Binder mutations at a mixed polar and nonpolar site on a CXXX repeat peptide modification system protein

A surface that mingles oily side chains with charged ones poses a chemical problem: a partner must shield the former from water without burying the latter unpaired. The CXXX repeat peptide modification system protein from Eubacteriales, or possibly one domain of it, presented such a surface to a 94-residue minibinder. All structures were computed, and every verdict on binding came from a predicted score for the interface, with nothing measured.

Target sequence: MTRELVGTVTKEERNELLILFERKIGIEELSATLENDLLSTDKKEIMQDKMISELGKVKQNMQIWWDKMYKKYNWKSIEGYRWNIDFQTCEIFLTK

Starting binder sequence: MEDLEKLSNEELEKLLEELDKDWGEIRIDVAREFIGKVFDDPAEMEKIMDKILRILFIKRLKRIEKGEDDKRYDGMEALDPAERKKEEKELKNQ

Here is the predicted structure of the unmutated complex.
Amino acid sequence: MTRELVGTVTKEERNELLILFERKIGIEELSATLENDLLSTDKKEIMQDKMISELGKVKQNMQIWWDKMYKKYNWKSIEGYRWNIDFQTCEIFLTK
Amino acid sequence: MEDLEKLSNEELEKLLEELDKDWGEIRIDVAREFIGKVFDDPAEMEKIMDKILRILFIKRLKRIEKGEDDKRYDGMEALDPAERKKEEKELKNQ
């Protein structure tokens, strides 16, 4: 399927989302690393609970970012389509 | 990248900085944040943190060497507002 360029965001706005994305990936990478039995069972469980909670907050803040950008820029929106960002170019695309 | 297993954590970190200047330190800071939440003994915390950092550094360097680097520049998707409003309406009806 082709994608349609519908807008751009500023580098500062892109950075806000990129920071959240990097935090998400960092939590996911740490979770995978903990499977190497580096912590006692009790500490592993405590840390996994904290990671699940923080991952949920990060995902929520990412959605808030998308809502904020849409409100600001009023990009084209079509039911059943998704928005995609190119972090290198700051371009926003609409894809099916 | 030769002899990664012989390098110190400081040397591994320096190599990452030289190869991935645009990749922030956030992932390392995340590891420090979460490990610090579960240890009361600073010496034990440092020992575990050193092990975790070494694992993360080596994994990252191996991905860069293979060309299997992080795909953050490939794009990221989100639901459009029409689909999100539909989901919010359904949740309110519960």
């Amino acid at each position: 399927m082709t994608r349609e360029l519908v807008g751009t965001v500023t580098k500062e706005e892109r950075n806000e989302l990129l920071i959240l994305f990097e935090r998400k990936i960092g939590i996911e990478e740490l979770s995978a690393t903990l499977e190497n039995d580096l912590l006692s069972t009790d500490k592993k469980e405590i840390m996994q609970d904290k990671m699940i909670s923080e991952l949920g907050k990060v995902k929520q803040n990412m959605q808030i970012w998308w809502d904020k950008m849409y409100k600001k820029y009023n990009w084209k929106s079509i039911e059943g389509y998704r928005w995609n960002i190119d972090f290198q170019t700051c371009e926003i695309f609409l894809t099916k | 990248m030769e002899d990664l297993e012989k390098l110190s954590n400081e040397e591994l970190e320096k190599l990452l900085e030289e190869l991935d200047k645009d990749w922030g330190e956030i992932r390392i800071d995340v590891a420090r944040e979460f490990i610090g939440k579960v240890f009361d003994d600073p010496a034990e915390m440092e020992k575990i943190m050193d092990k975790i950092l070494r694992i993360l550094f080596i994994k990252r360097l191996k991905r860069i060497e293979k060309g299997e680097d992080d795909k953050r520049y490939d794009g990221m998707e989100a639901l459009d507002p029409a689909e999100r409003k539909k989901e919010e309406k359904e949740l309110k009806n519960q």

Each candidate was made from, and compared with, the working design, meaning the best binder up to that point. All mutations were in the binder.

The first candidate had lysine in place of Trp23, glutamate in place of Phe39, asparagine in place of Arg63 and valine in place of Met76, and was far inferior by the score. No reliable pose emerged. Phe39 had rested on target Leu39 and Lys43, Arg63 had paired with target Glu29, and Met76 had lain against target Leu17 and Met62, so several contacts were disturbed at once.

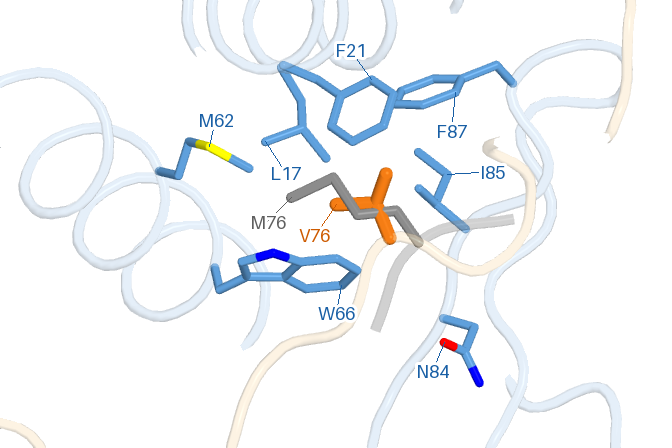
Valine in place of Met76 near target Leu17, Phe21 and Met62, with the old side chain gray, the new one orange and target residues blue. Throughout, dashed lines are the polar contacts of just the one model drawn; some don't hold up in repeat predictions, and the text doesn't count them.

Serine in place of Asp80 was predicted to weaken binding greatly. The binder could not be placed with confidence. This loop aspartate had only grazed the target from Ser77 to Trp83, and such slight contact did not explain the result.

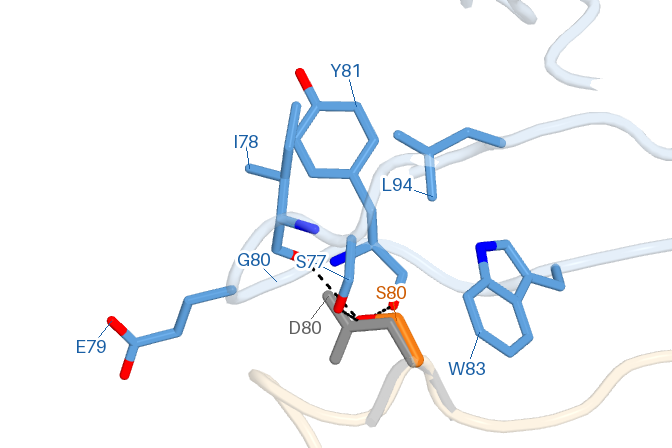
Serine in place of Asp80, with target Ser77, Ile78, Tyr81 and Trp83.

Glutamate in place of both Arg27 and Met76, isoleucine in place of Leu79 and glycine in place of Asp80 gave a much poorer predicted binder. Again the pose was uncertain. Arg27, on helix 2, had formed salt bridges with target Glu22 and Glu29, which a glutamate would probably repel, although the other mutations may have contributed.

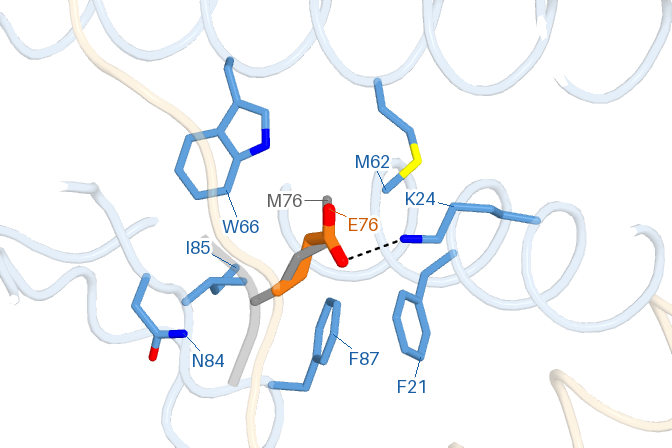
Glutamate in place of Met76, with target Phe21, Met62 and Trp66.

With phenylalanine in place of Val30 and aspartate in place of both Glu33 and Glu77, the modelled interface deteriorated severely. No dependable pose remained. Val30 had fitted against target Arg23, Gly26 and Ile27, where a ring might lack room, and the shorter acid at 33 might have failed to reach target Arg23, the partner of Glu33.

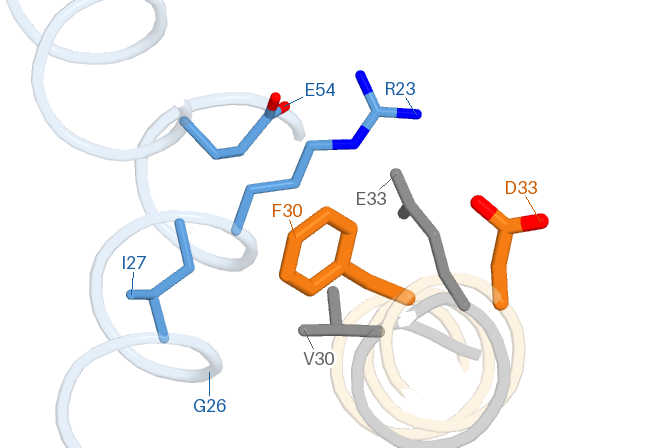
Phenylalanine in place of Val30 and aspartate in place of Glu33, with target Arg23, Gly26 and Ile27.

Leucine in place of Lys37 was predicted to strengthen binding. Both residues lay against target Lys50 from helix 2, but leucine could cover its hydrocarbon stem without bringing a second positive charge, a plausible advantage. The pose shifted, and binder Ala78 and Leu56 gained contact with target Trp83 and Thr33, respectively. This became the working design.

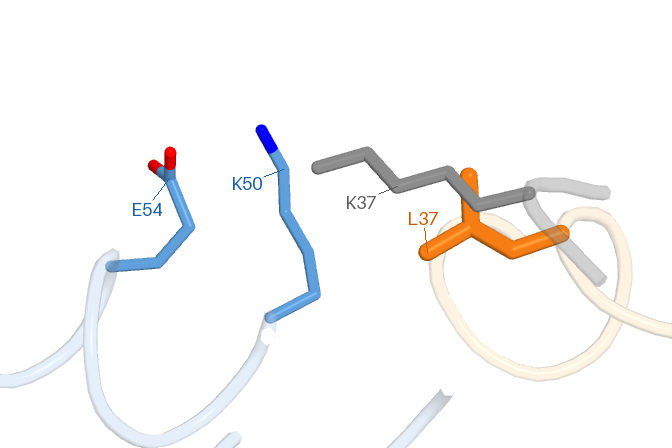
Leucine in place of Lys37, with target Lys50 and Glu54.

Phenylalanine in place of Ile52, glutamate in place of Asp70 and histidine in place of Arg72 were together expected to hurt. Phe52 kept the contact with target Leu30 and reached target Thr33, but binder Leu56 lost that threonine. On helix 4, Glu70 made no steady contact, and His72 lacked the backbone hydrogen bond Arg72 had made with target Phe87. The candidate was set aside.

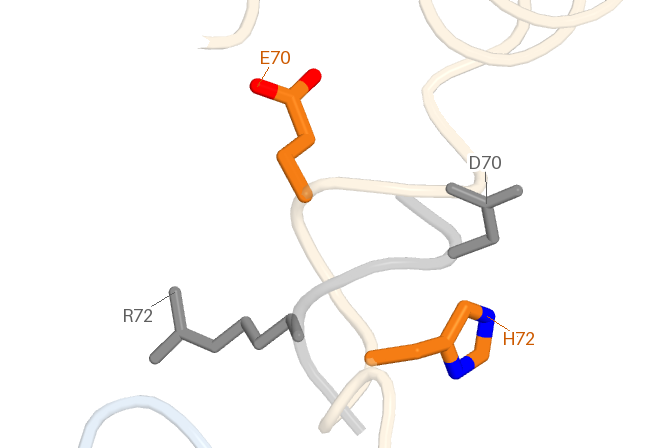
Histidine in place of Arg72 and glutamate in place of Asp70, with the old binder overlaid on the new pose and no target residue near enough to draw.

The next candidate combined valine in place of Met76, glycine in place of Glu77, serine in place of Asp80 and arginine in place of Lys89, and was superior by the score. The pose shifted. Met76 had by then been touching target Trp66 and bonding to the backbone of target Trp83; Val76 instead nestled against target Phe21, Ile85 and Phe87 and made backbone hydrogen bonds to target Asn84 and Ile85. Gly77 bonded through its backbone to target Arg82, Ser80 hydrogen-bonded to target Ser77, Ile78 and Tyr81, and Arg89 paired with target Glu79.

Valine suits extended backbones and may have helped the binder's short strand align with the target's, but no mutation was isolated. Ser80 alone had fared badly in the starting design, so its effect seemed to depend on context. All four were carried forward.

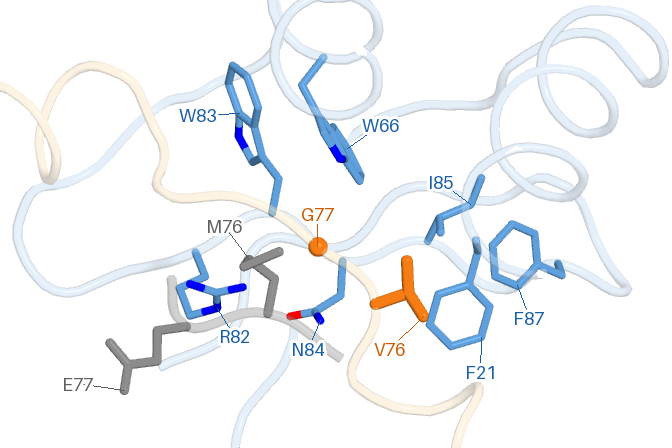
Valine in place of Met76 and glycine in place of Glu77, with target Phe21, Arg82, Ile85 and Phe87 and the old binder overlaid on the new pose.

Serine in place of Asp50 yielded a poorer predicted binder. Neither residue, on helix 3, touched the target steadily. Binder Tyr73 lost contact with target Glu22, but the link to the mutation was unclear.

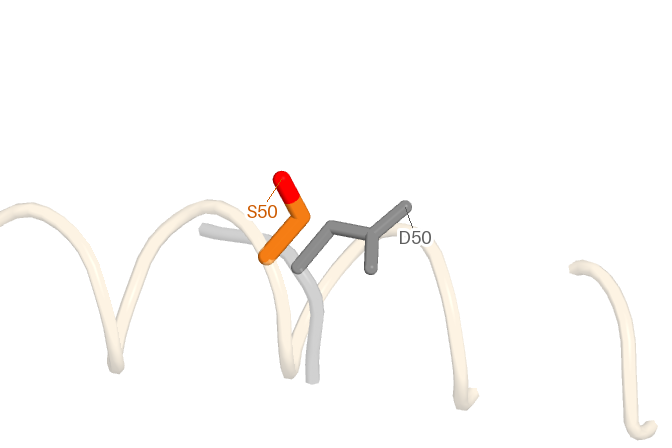
Serine in place of Asp50, with no target residue near enough to draw.

Alanine in place of Val30, threonine in place of Pro81, methionine in place of Arg84 and tyrosine in place of Lys86 were predicted to weaken binding. In a shifted pose, Ala30 only brushed the helix that valine had fitted against. On binder helix 5, Thr81 gave up proline's contacts with target Tyr70, Ser77 and Trp83, and Tyr86 lost target Glu79. Met84 reached the two aromatic rings but forfeited the salt bridge to target Asp67, so the new packing apparently did not repay the losses.

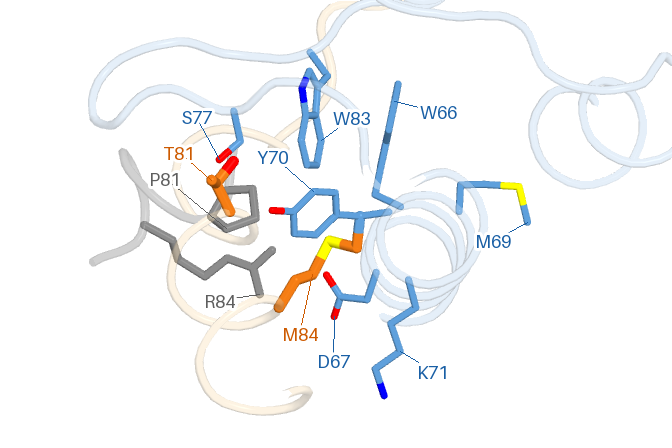
Threonine in place of Pro81 and methionine in place of Arg84, with target Asp67, Tyr70 and Trp83.

Aspartate in place of Phe39 was far inferior by the score. The ring, in the loop after helix 2, had covered target Leu39 and Lys43, whereas aspartate scarcely reached target Lys43 and Ile46. The pose shifted, and binder Ile26 and Arg27 lost contacts with target Glu22. Despite the nearby lysine, this spot seemed to need nonpolar bulk more than an opposite charge.

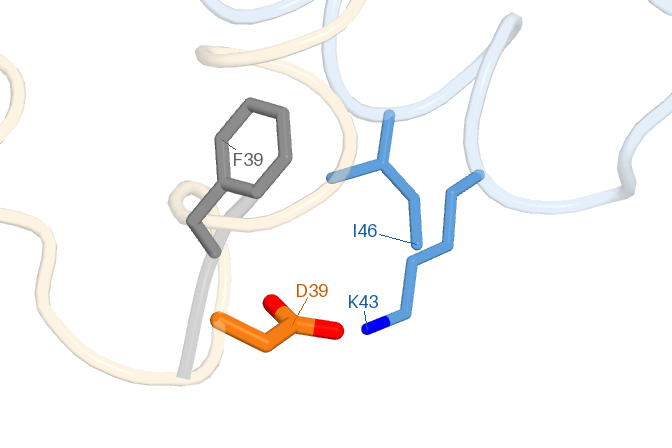
Aspartate in place of Phe39, with target Lys43 and Ile46 and the old binder overlaid on the new pose.

Threonine in place of Ile26, tryptophan in place of Phe34 and phenylalanine in place of Leu79 made the modelled interface deteriorate sharply. Thr26 lost target Ile19, while Phe79 settled on target Arg82. Trp34 kept phenylalanine's contacts, including target Ile27, Leu30 and Met51, and added target Met47, but binder Ile35 lost that methionine and binder Val30 lost target Gly26. The larger ring may have crowded its neighbours, though its effect was not separated from the others.

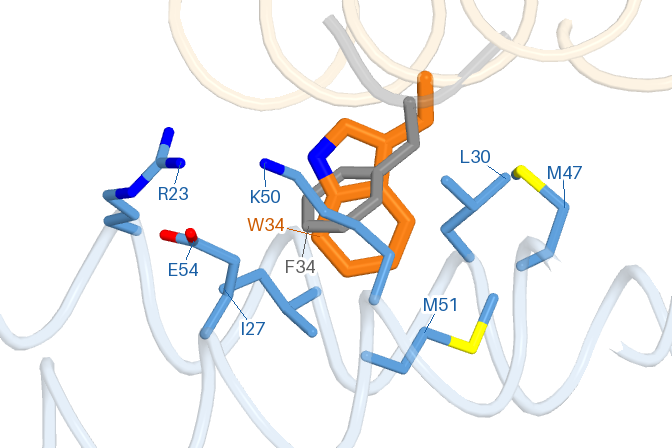
Tryptophan in place of Phe34, with target Ile27, Leu30, Met47 and Met51.

Tyrosine in place of Ala78 was expected to hurt. It preserved this strand position's contact with target Trp66 and backbone bond to target Trp83, and added target Gln63. However, binder Val76 lost its bonds to target Asn84 and Ile85, which passed to binder Gly77 and Gly75, and binder Arg63 lost its salt bridge. The bulk apparently displaced the strand pairing.

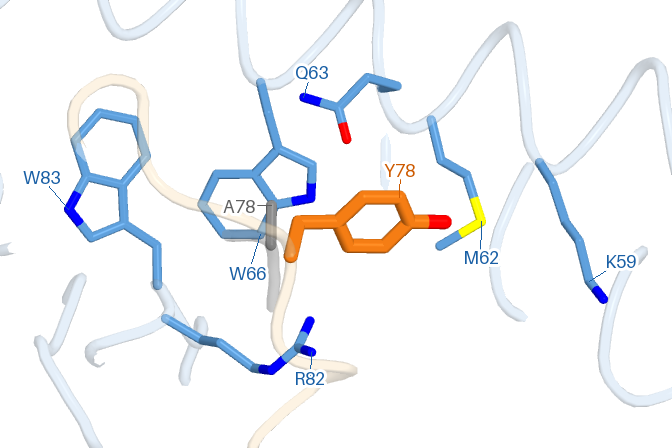
Tyrosine in place of Ala78, with target Gln63, Trp66 and Trp83.

A candidate with leucine in place of Arg27, alanine in place of Glu33, aspartate in place of Glu83 and lysine in place of Arg84 was inferior by the score. Salt bridges vanished from position 27 to target Glu22 and Glu29, from 33 to target Arg23, and from 84 to target Asp67. Asp83 also lost the hydrogen bond to target Gly80. Even the two mutations that conserved charge lost their partners, suggesting that reach mattered too.

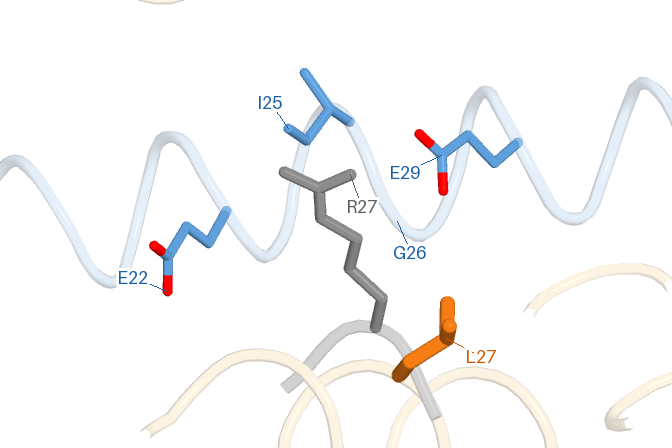
Leucine in place of Arg27, with target Glu22, Ile25, Gly26 and Glu29.

Proline in place of Leu79 gave a better predicted binder. Like leucine, it touched the target only lightly, around Arg82, but neighbouring binder Ser80 gained a backbone hydrogen bond with target Tyr81, and binder Arg84 reached target Gln63. Proline may have restrained the end of the strand in a useful shape, although the direct contacts explained little. It joined the working design.

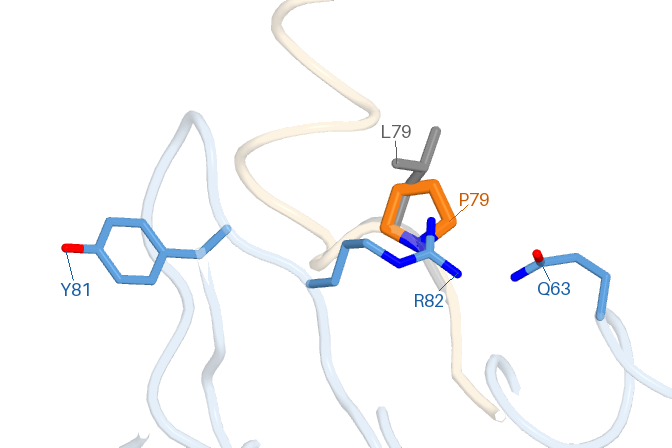
Proline in place of Leu79, with target Gln63, Tyr81 and Arg82.

Serine in place of Ala31, arginine in place of Glu33 and phenylalanine in place of Ala78 were predicted to weaken binding greatly. Ser31, like alanine, only skimmed target Leu30. Arg33 abolished the salt bridge with target Arg23, and Phe78 reached target Gln63, as tyrosine had. The pose shifted, and binder Ile26 and Arg27 lost contacts with target Glu22. Charge reversal and added bulk were both plausible causes.

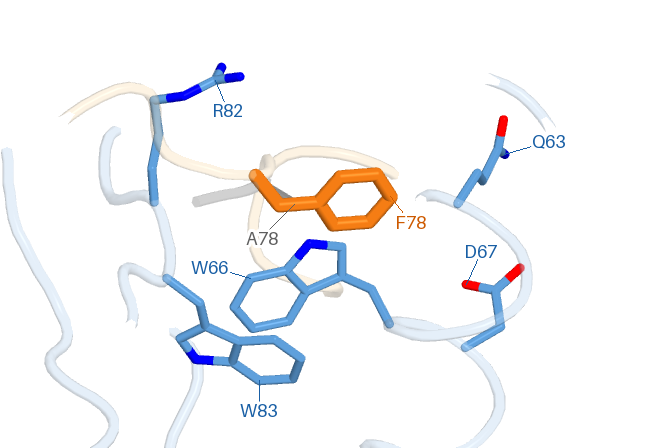
Phenylalanine in place of Ala78, with target Gln63, Trp66 and Trp83.

Glutamate in place of Asp40 left predicted binding essentially unchanged. Neither acid had a steady target partner from this loop position, and the working design kept aspartate.

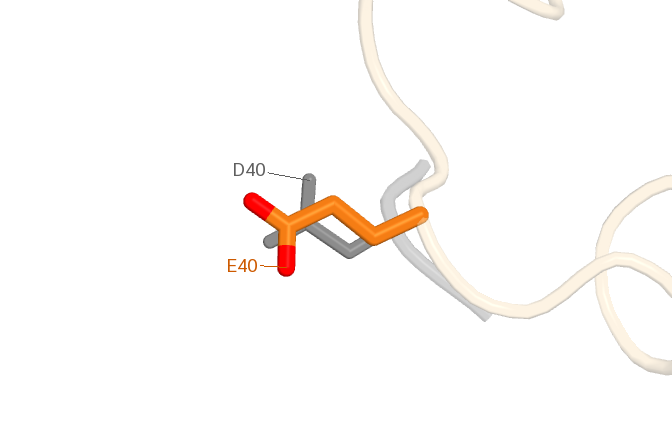
Glutamate in place of Asp40, with no target residue near enough to draw.

Asparagine in place of Val30, alanine in place of Gly77 and leucine in place of both Pro81 and Ala82 produced a far poorer predicted binder. It adopted a different pose, in which positions 30, 81 and 82 had no steady contact. The backbone bonds from Gly77 to target Arg82 and from Ala82 to target Ser77 were gone. Polarity at 30 or extra bulk at the other sites could have been responsible.

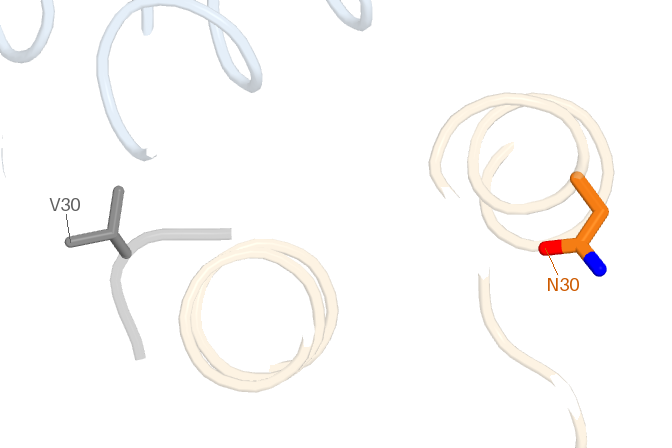
Asparagine in place of Val30, with the old binder overlaid on the new pose and no target residue near enough to draw.

Isoleucine in place of Val38 was about equal by the score. At the end of helix 2, it retained valine's contacts with target Lys43, Ile46 and Met47 and added target Leu39. There seemed to be room for the extra carbon but little reward, and valine stayed.

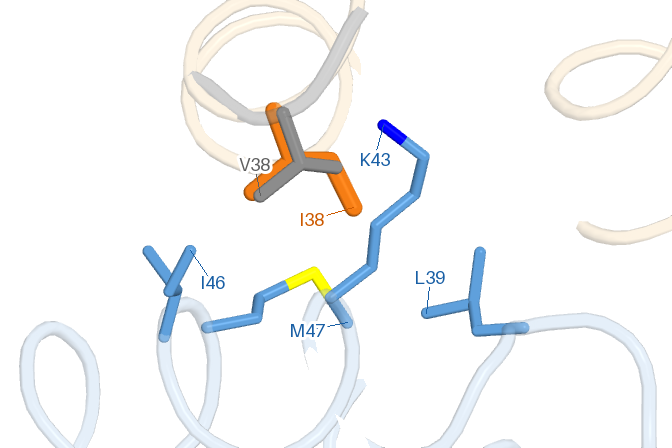
Isoleucine in place of Val38, with target Leu39, Lys43, Ile46 and Met47.

With arginine in place of Glu25, glutamine in place of Gly75 and arginine in place of Lys86, the modelled interface improved. Position 25 still had no steady partner, Gln75 lost glycine's backbone bond to target Asn84, and Arg86 lay on target Glu79 as lysine had. These contacts did not explain the gain, though binder Trp23 newly met target Asn15 and Ile19. All three mutations were kept.

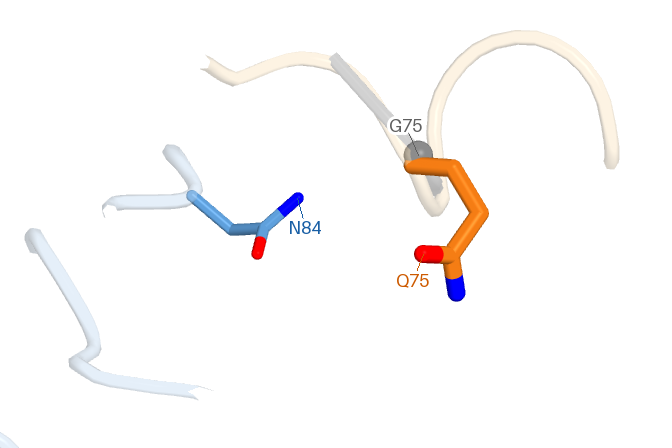
Glutamine in place of Gly75, with target Asn84.

That candidate was the best overall, far superior to the starting design by the score and with a confidently predicted interface.

Final binder sequence: MEDLEKLSNEELEKLLEELDKDWGRIRIDVAREFIGLVFDDPAEMEKIMDKILRILFIKRLKRIEKGEDDKRYDQVGAPSPAERKREERELKNQ

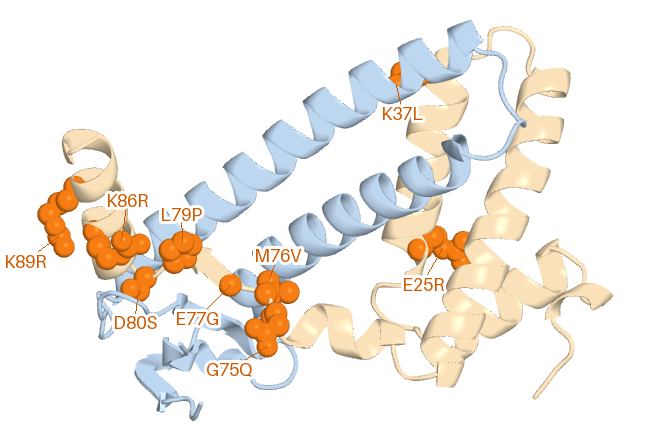
The final complex, with the target pale blue, the binder pale orange and side chains that differ from the start shown as orange spheres.

Taken together, the predictions favored a largely nonpolar face on binder helix 2 against the target helices: Ile26, a compact Val30, aromatic Phe34, leucine at 37 beside target Lys50, and valine or isoleucine at 38, followed by the ring of Phe39 over target Leu39. They also favored a short strand and loop bonded to the target backbone, with Val76 against target Phe21, Ile85 and Phe87, small residues at 77 and 78, Pro79 and Ser80, leading into Pro81 against target Tyr70 and Trp83. Long charged side chains completed the interface: binder Arg27, Arg63 and Arg72 at target Glu29, Arg27 also at target Glu22, Glu33 at target Arg23, Arg84 at target Asp67 and Arg89 at target Glu79.

Single mutations argued against aspartate at 39, tyrosine at 78 and, for unclear reasons, serine at 50. Less certainly, because the evidence came from combined mutations, the predictions disfavored changing the size or polarity of Val30, enlarging Phe34, replacing Pro81, and removing, shortening or reversing the charges that formed salt bridges.